User: How does a nanobody grip a surface that mixes acidic side chains, a lysine, small hydrophobic patches and exposed backbone? The target is heat shock protein 67Bb from Trypanosoma.

Target: MPLNYDQMVDLVNRNQSGESHIPIIDVRGEDEVSDTGMIPTAVNVPLNELADAVHLKDSAFAEKYGSEKPEKSKPVVLYCLKGMRAEKAREVLEQEGYTAINTYPGSWEEWSAHH

Starting nanobody: EVQLVESGGGLVQAGDSLRLSCTASGRTFNIFLTAWFRQAPGKEREFVSVIKLSNGYKDYADSVRGRFSISADSAKNTVYLQMNSLKPEDTAVYYCAVSKSSRFRYARNPGKYSHWGQGTQVTVSS

Predicted starting complex, target first:
């Protein structure tokens, strides 16, 4: 389910306050994220690592990415630079058994324009 | 360029508490990790604690777990190390360091960190 900018701001605020624990995953490359930063509360799991990442044990995922691994039955939000890689990431997670996958199609391009 | 300034060190007795501060200035928008390391005389620099600034995820060395607590105040660009139940073996120069890597792996390794403060002395007497 695609989220718009206002919905993303609301989600980030709720994650920051502790009212929500919905994971936001930035699927851009590590270099891109290092150069620009990320949406607050997000974790960077590059698209080319995503399938392997969700197969890690919970402790190994946390050691590598510094976050709890998203649960397959609970909501997750994906974004990238412009939305295309986020859609590919959605397909990867569907094949891995994730059932509540959302995207932010505006992605970093839209977010950074407002911030 | 990032500059880091530690403060809050001092001389205390065993069992006392201290709070260290690490304030970042300059280009801080892509700092993902802030860590504390310490170095006692004649010893190698060792990992103490790290916080991932984006989500508050934390890790601690076993020797300080349960006694030390790391936290961040993003409005002040400051990371704190609350040190409780201090022991003489906690005596060291404490350094803060930051990484621009979004990856948490190797967060305990000093080589992960690109910028370091000058350090603040903590001395715990028996």
């Amino acid at each position: 389910m695609p989220l718009n900018y206002d919905q993303m701001v609301d989600l980030v605020n709720r994650n920051q306050s502790g009212e929500s624990h919905i994971p936001i995953i930035d699927v851009r490359g590590e270099d891109e994220v290092s150069d620009t930063g990320m949406i607050p509360t997000a974790v960077n799991v590059p698209l080319n690592e995503l399938a392997d990442a969700v197969h890690l044990k919970d402790s190994a995922f946390a050691e590598k990415y510094g976050s709890e691994k998203p649960e397959k039955s609970k909501p997750v939000v994906l974004y990238c630079l412009k939305g295309m890689r986020a859609e590919k990431a959605r397909e990867v997670l569907e094949q891995e058994g994730y059932t509540a996958i959302n995207t932010y199609p505006g992605s970093w391009e839209e977010w950074s324009a407002h911030h | 360029e990032v500059q880091l300034v530690e403060s809050g060190g001092g001389l205390v007795q065993a069992g006392d508490s201290l709070r260290l501060s690490c304030t970042a200035s300059g280009r801080t928008f892509n700092i993902f990790l802030t860590a504390w390391f310490r170095q006692a005389p004649g010893k190698e620099r060792e990992f103490v604690s790290v916080i991932k600034l984006s989500n508050g995820y934390k890790d601690y060395a076993d020797s300080v777990r349960g006694r030390f607590s790391i936290s961040a105040d993003s409005a002040k660009n400051t990371v704190y190390l609350q040190m409780n139940s201090l022991k003489p073996e906690d005596t060291a120069v404490y350094y803060c360091a930051v990484s621009k890597s979004s990856r948490f792996r190797y967060a305990r390794n000093p080589g992960k960190y690109s910028h370091w403060g000058q350090g603040t002395q903590v001395t715990v007497s028996s």

Expert: It has to match charges, cover the patches and supply hydrogen-bond partners for the backbone. All structures and binding effects here are computed, not measured. Numbering runs sequentially along each chain, without an antibody scheme. Swaps are always in the nanobody, and each round is compared with the best design so far.

User: What does S102D+R103W do in CDR3?

Expert: The predicted effect is strongly negative. S102 hydrogen-bonds to target N44, and R103 forms salt bridges with target E30 and E49. The variant has no reliable pose, plausibly because it removes a cation and adds an acid beside an acidic patch.

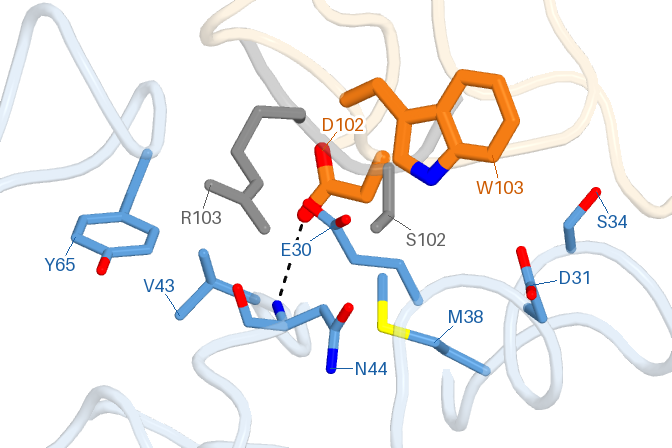
S102D+R103W near target E30 and N44, with old side chains gray, new ones orange and target residues blue. These views use one predicted model apiece and draw its polar contacts as dashes; a bond that most other predictions lack is treated as absent in the text.

User: And N30H, in CDR1?

Expert: It is predicted to be deleterious. N30 hydrogen-bonds to the backbone of target S34. Histidine bonds instead to the backbone of target D35 and T36 and rests against T36, which the binder's F29 stops touching. The ring may crowd out its neighbor.

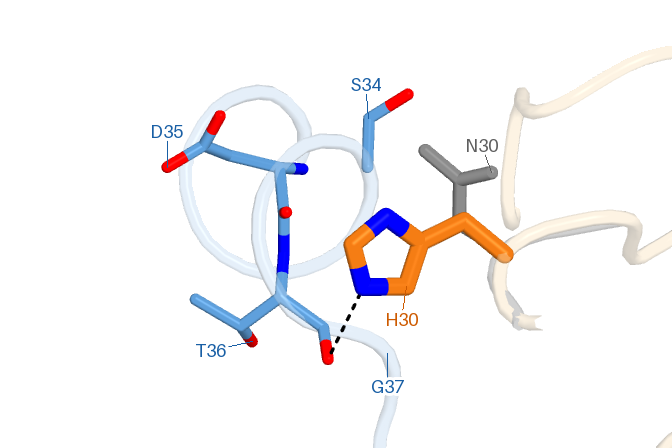
N30H with target S34, D35 and T36.

User: What about F32L+K52V, spanning CDR1 and CDR2?

Expert: The predicted effect is positive, and this becomes the best design so far. F32 lay against target V33, G37 and M38, while K52 bonded to the backbone of target Y65 and touched G66. Both replacements only graze the target, though the binder's N55 gains contact with target T41. These contacts don't readily explain the gain.

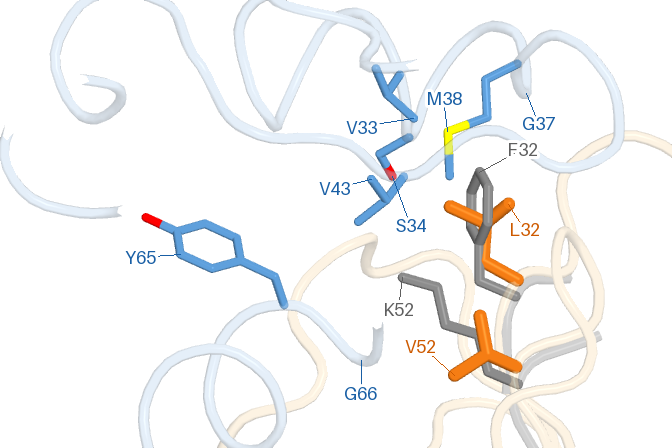
F32L+K52V with target V33, M38, Y65 and G66.

User: How does Y57S fare in CDR2?

Expert: It is predicted to be highly deleterious. The tyrosine covers target A62, G66 and S67, and with serine no dependable pose emerges. Such small residues probably offer a flat surface that suits a broad ring.

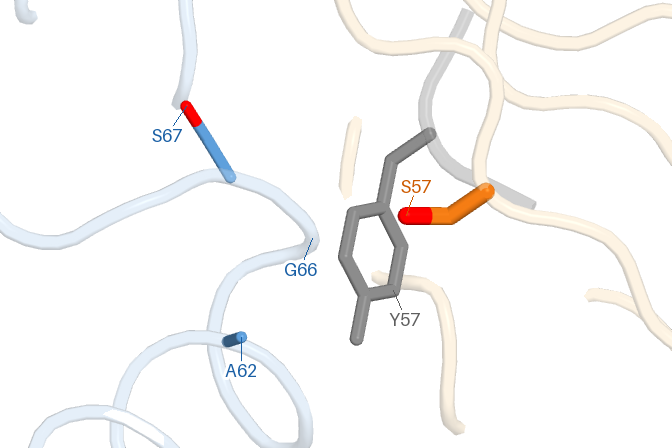
Y57S with target A62, G66 and S67.

User: And Y57S+R103N?

Expert: Again the predicted effect is strongly negative, with no trustworthy pose. Asparagine cannot reproduce R103's salt bridges, but Y57S alone already unsettles the model, so this says little about position 103.

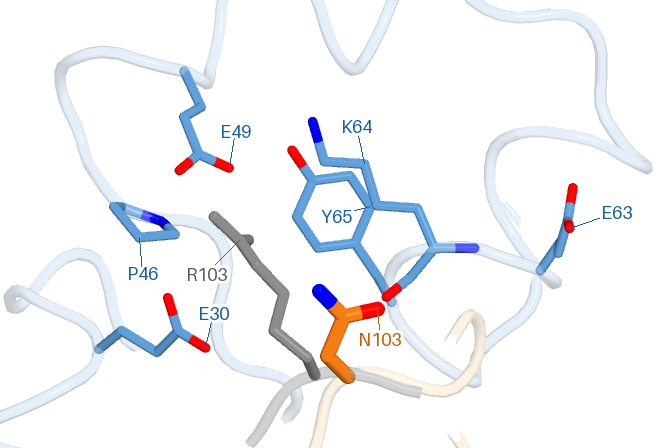
R103N laid onto the earlier design's pose, near target E30 and E49.

User: What happens with F29S+F104K?

Expert: The pair is predicted to be very deleterious. F29 in CDR1 touches target T36. F104 in CDR3 lies over target E63, Y65 and G66 and makes a backbone hydrogen bond with K64. The pose becomes uncertain, perhaps because both rings go and a positive charge arrives near that lysine.

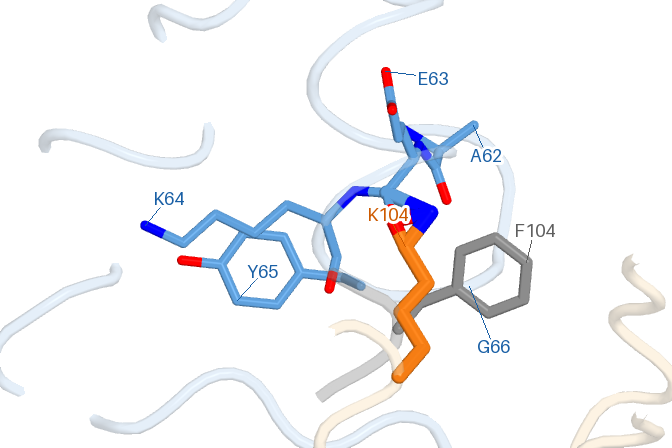
F104K with target E63, K64, Y65 and G66.

User: What of Y57M+F104W?

Expert: The predicted effect is heavily negative, leaving no credible pose. Both residues face target G66, where flexible methionine may cover less well and tryptophan may be too bulky. Either could be responsible.

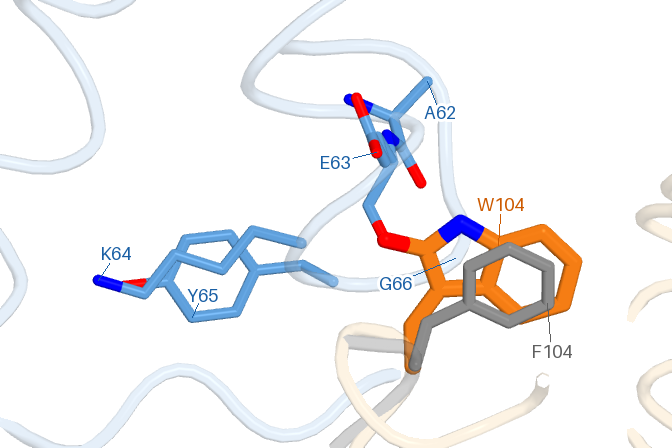
F104W with target E63, Y65 and G66.

User: What does R105D do in CDR3?

Expert: This swap is predicted to be beneficial and is carried forward. R105 pressed against target K64, putting positive charges close together. Aspartate gives up that contact but keeps the backbone hydrogen bond to target E63, so relief of repulsion is the likely reason.

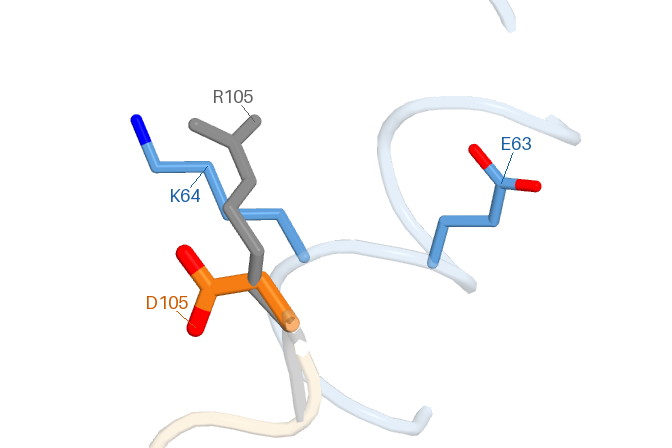
R105D with target E63 and K64.

User: And F29N+Y57E?

Expert: A large negative effect is predicted, and the model finds no convincing pose. Polar side chains replace the rings on target T36 and on A62, G66 and S67, presumably covering those surfaces poorly.

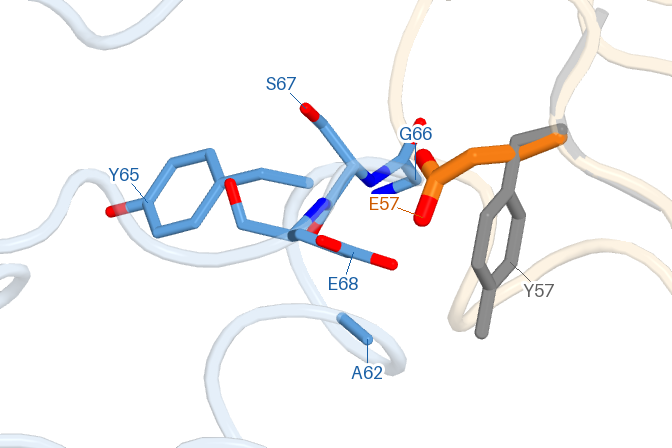
Y57E laid onto the earlier design's pose, near target A62, G66 and S67.

User: How about F29W+S102D?

Expert: It is predicted to be strongly deleterious, with no settled pose. S102 fits against target V33 and N44, and aspartate there might be repelled by nearby target E30. The larger ring facing target T36 could also contribute.

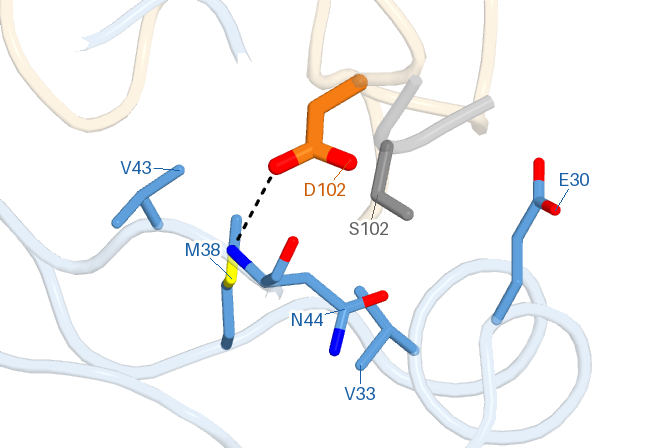
S102D with target E30, V33 and N44.

User: What comes of L32W+Y57F?

Expert: The predicted effect is negative. Tryptophan sits against target M38, which leucine only brushed. Phenylalanine still covers target A62 and G66 but loses S67. The tyrosine hydroxyl may matter, though the cost could also come from tryptophan's bulk.

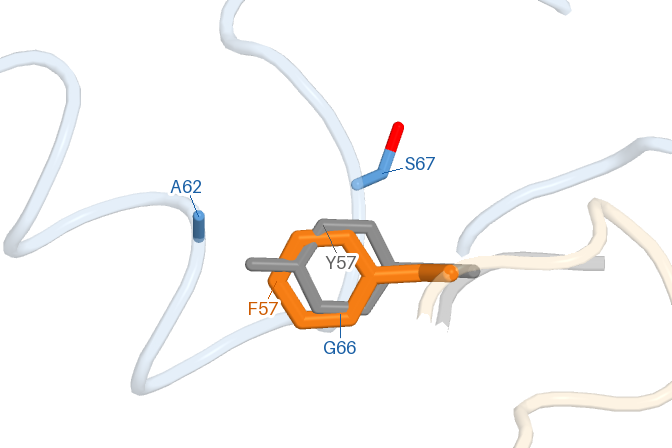
Y57F with target A62, G66 and S67.

User: And S54I+N55V in CDR2?

Expert: Together they are predicted to be severely deleterious. S54 hydrogen-bonds to the backbone of target T41 and A42, and N55 to that of G66. The variant cannot be placed reliably, perhaps because hydrocarbon side chains leave backbone groups without partners.

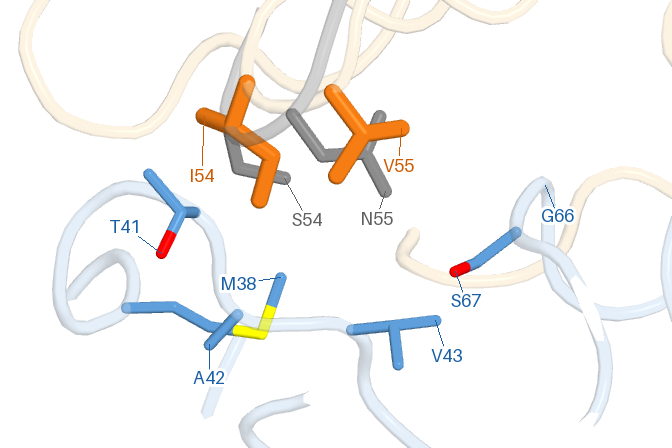
S54I+N55V with target T41, A42 and G66.

User: What about L32F+S54N?

Expert: Here the predicted effect is positive, and both swaps are kept. The restored F32 rests on target M38. N54 retains serine's bonds, adds one to the backbone of target I39 and nestles against P40 and T41. The binder's R103 also gains contact with target K64. The longer polar side chain seems to suit this loop, although F32 may share the credit.

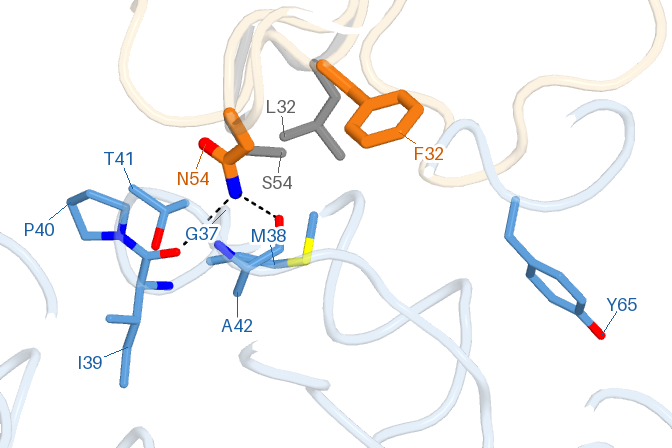
L32F+S54N with target M38, I39, P40, T41 and A42.

User: How does N55E+F104S do?

Expert: Its predicted effect is strongly negative, and the pose is unresolved. Glutamate cannot donate a hydrogen bond to the backbone of target G66 as asparagine can, and serine lacks the ring covering target Y65 and G66. Both losses may count.

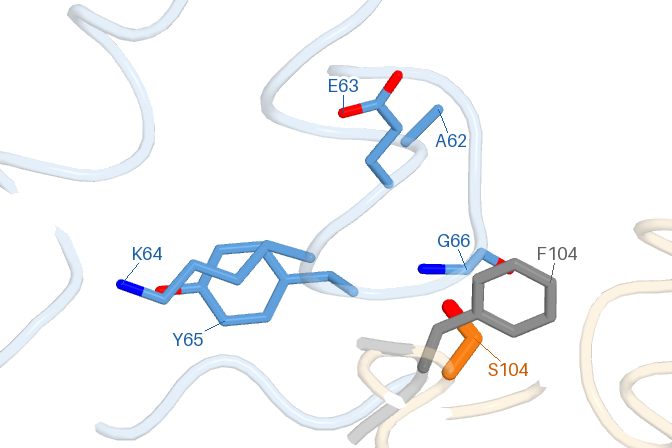
F104S laid onto the earlier design's pose, near target Y65 and G66.

User: And S102F+F104H?

Expert: This is predicted to be highly deleterious. F102 touches target M38, V43 and N44 but loses the hydrogen bond to N44. H104 stays over target Y65 and G66 and bonds to the backbone of E63. Elsewhere, the binder's F29, N54 and R103 lose contacts, suggesting that the whole nanobody shifts.

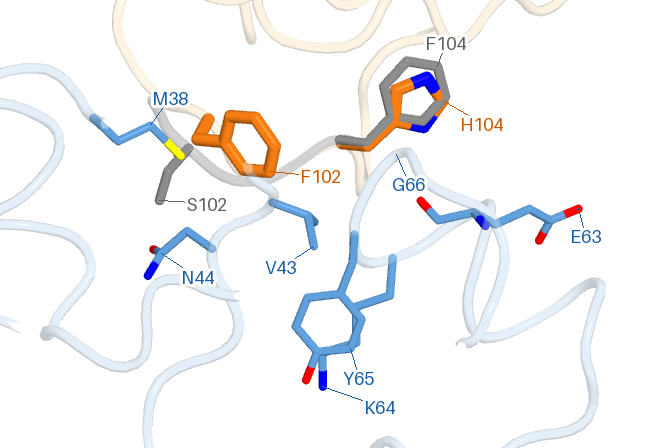
S102F+F104H with target M38, N44, E63 and Y65.

User: What does K100R do in CDR3?

Expert: The predicted effect is negative. The K100 backbone hydrogen-bonds to target S34, whereas arginine only skims it. The binder's N30 gains a bond to the backbone of target G37, but N54 loses its packing on target T41 and R103 on K64. With charge unchanged, shape is the likelier cause.

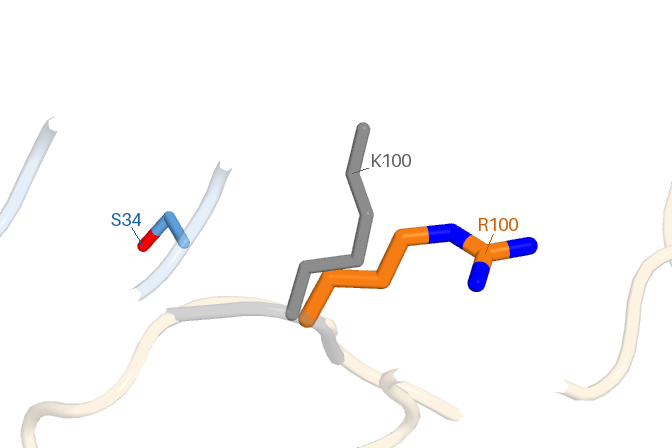
K100R with target S34.

User: And F32M+R103D?

Expert: The combination is predicted to be very deleterious, yielding no reliable pose. F32's ring on target M38 is gone, and R103's salt bridge to target E49 gives way to an acid that E30 and E49 would probably repel.

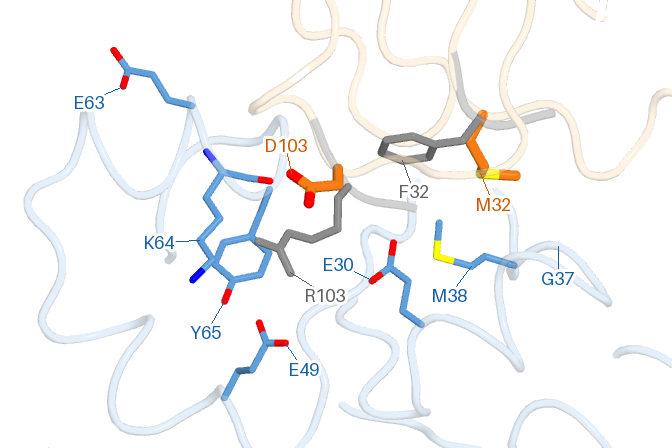
F32M+R103D laid onto the earlier design's pose, near target E30, M38 and E49.

User: What about K100G+F104N?

Expert: A large negative effect is predicted. Glycine loses the bond to target S34. N104 bonds to the backbone of target E63 and K64 but no longer covers Y65 and G66. The binder's F32 gains target G37, while F29, N30 and S102 lose contacts. A looser CDR3 and the missing ring could both contribute.

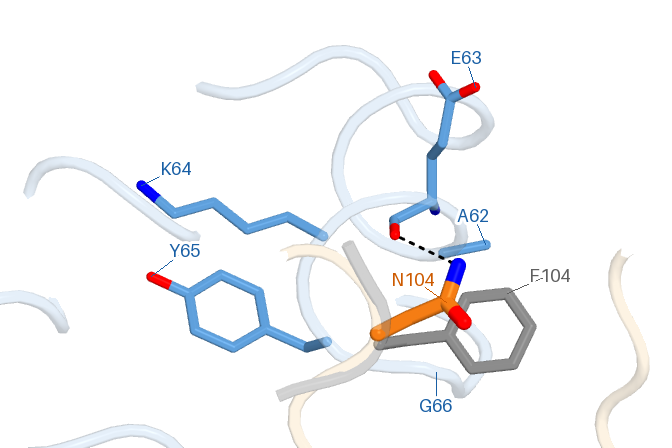
F104N with target E63, K64, Y65 and G66.

User: Which design comes out best overall?

Expert: The one carrying K52V+S54N+R105D, with F32 restored. Its modelled interface is confident, and its predicted binding is far better than the start's.

Final nanobody: EVQLVESGGGLVQAGDSLRLSCTASGRTFNIFLTAWFRQAPGKEREFVSVIVLNNGYKDYADSVRGRFSISADSAKNTVYLQMNSLKPEDTAVYYCAVSKSSRFDYARNPGKYSHWGQGTQVTVSS

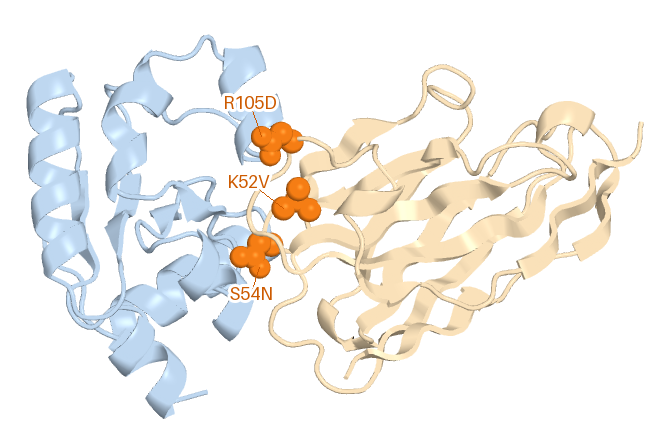
The final complex, with the target pale blue, the binder pale orange and side chains that differ from the start as orange spheres.

User: So what does this target want from a binder?

Expert: The predictions favor tyrosine at binder position 57 and phenylalanine at 104, covering the surface around target G66, with F29 on target T36 and F32 on M38. They favor asparagines at 30, 54 and 55 to meet exposed backbone, a small polar S102 beside target N44, and lysine over arginine at 100. Valine is accommodated at 52. The preferred charge depends on the spot: R103 faces target E30 and E49, while aspartate beats arginine at 105, near target K64.

They disfavor shrinking Y57 or replacing F104, placing acids at 102 or 103, and making 54 and 55 hydrophobic. The evidence is most direct for positions 30, 57, 100 and 105, since the other preferences rest on paired swaps and modelled contacts.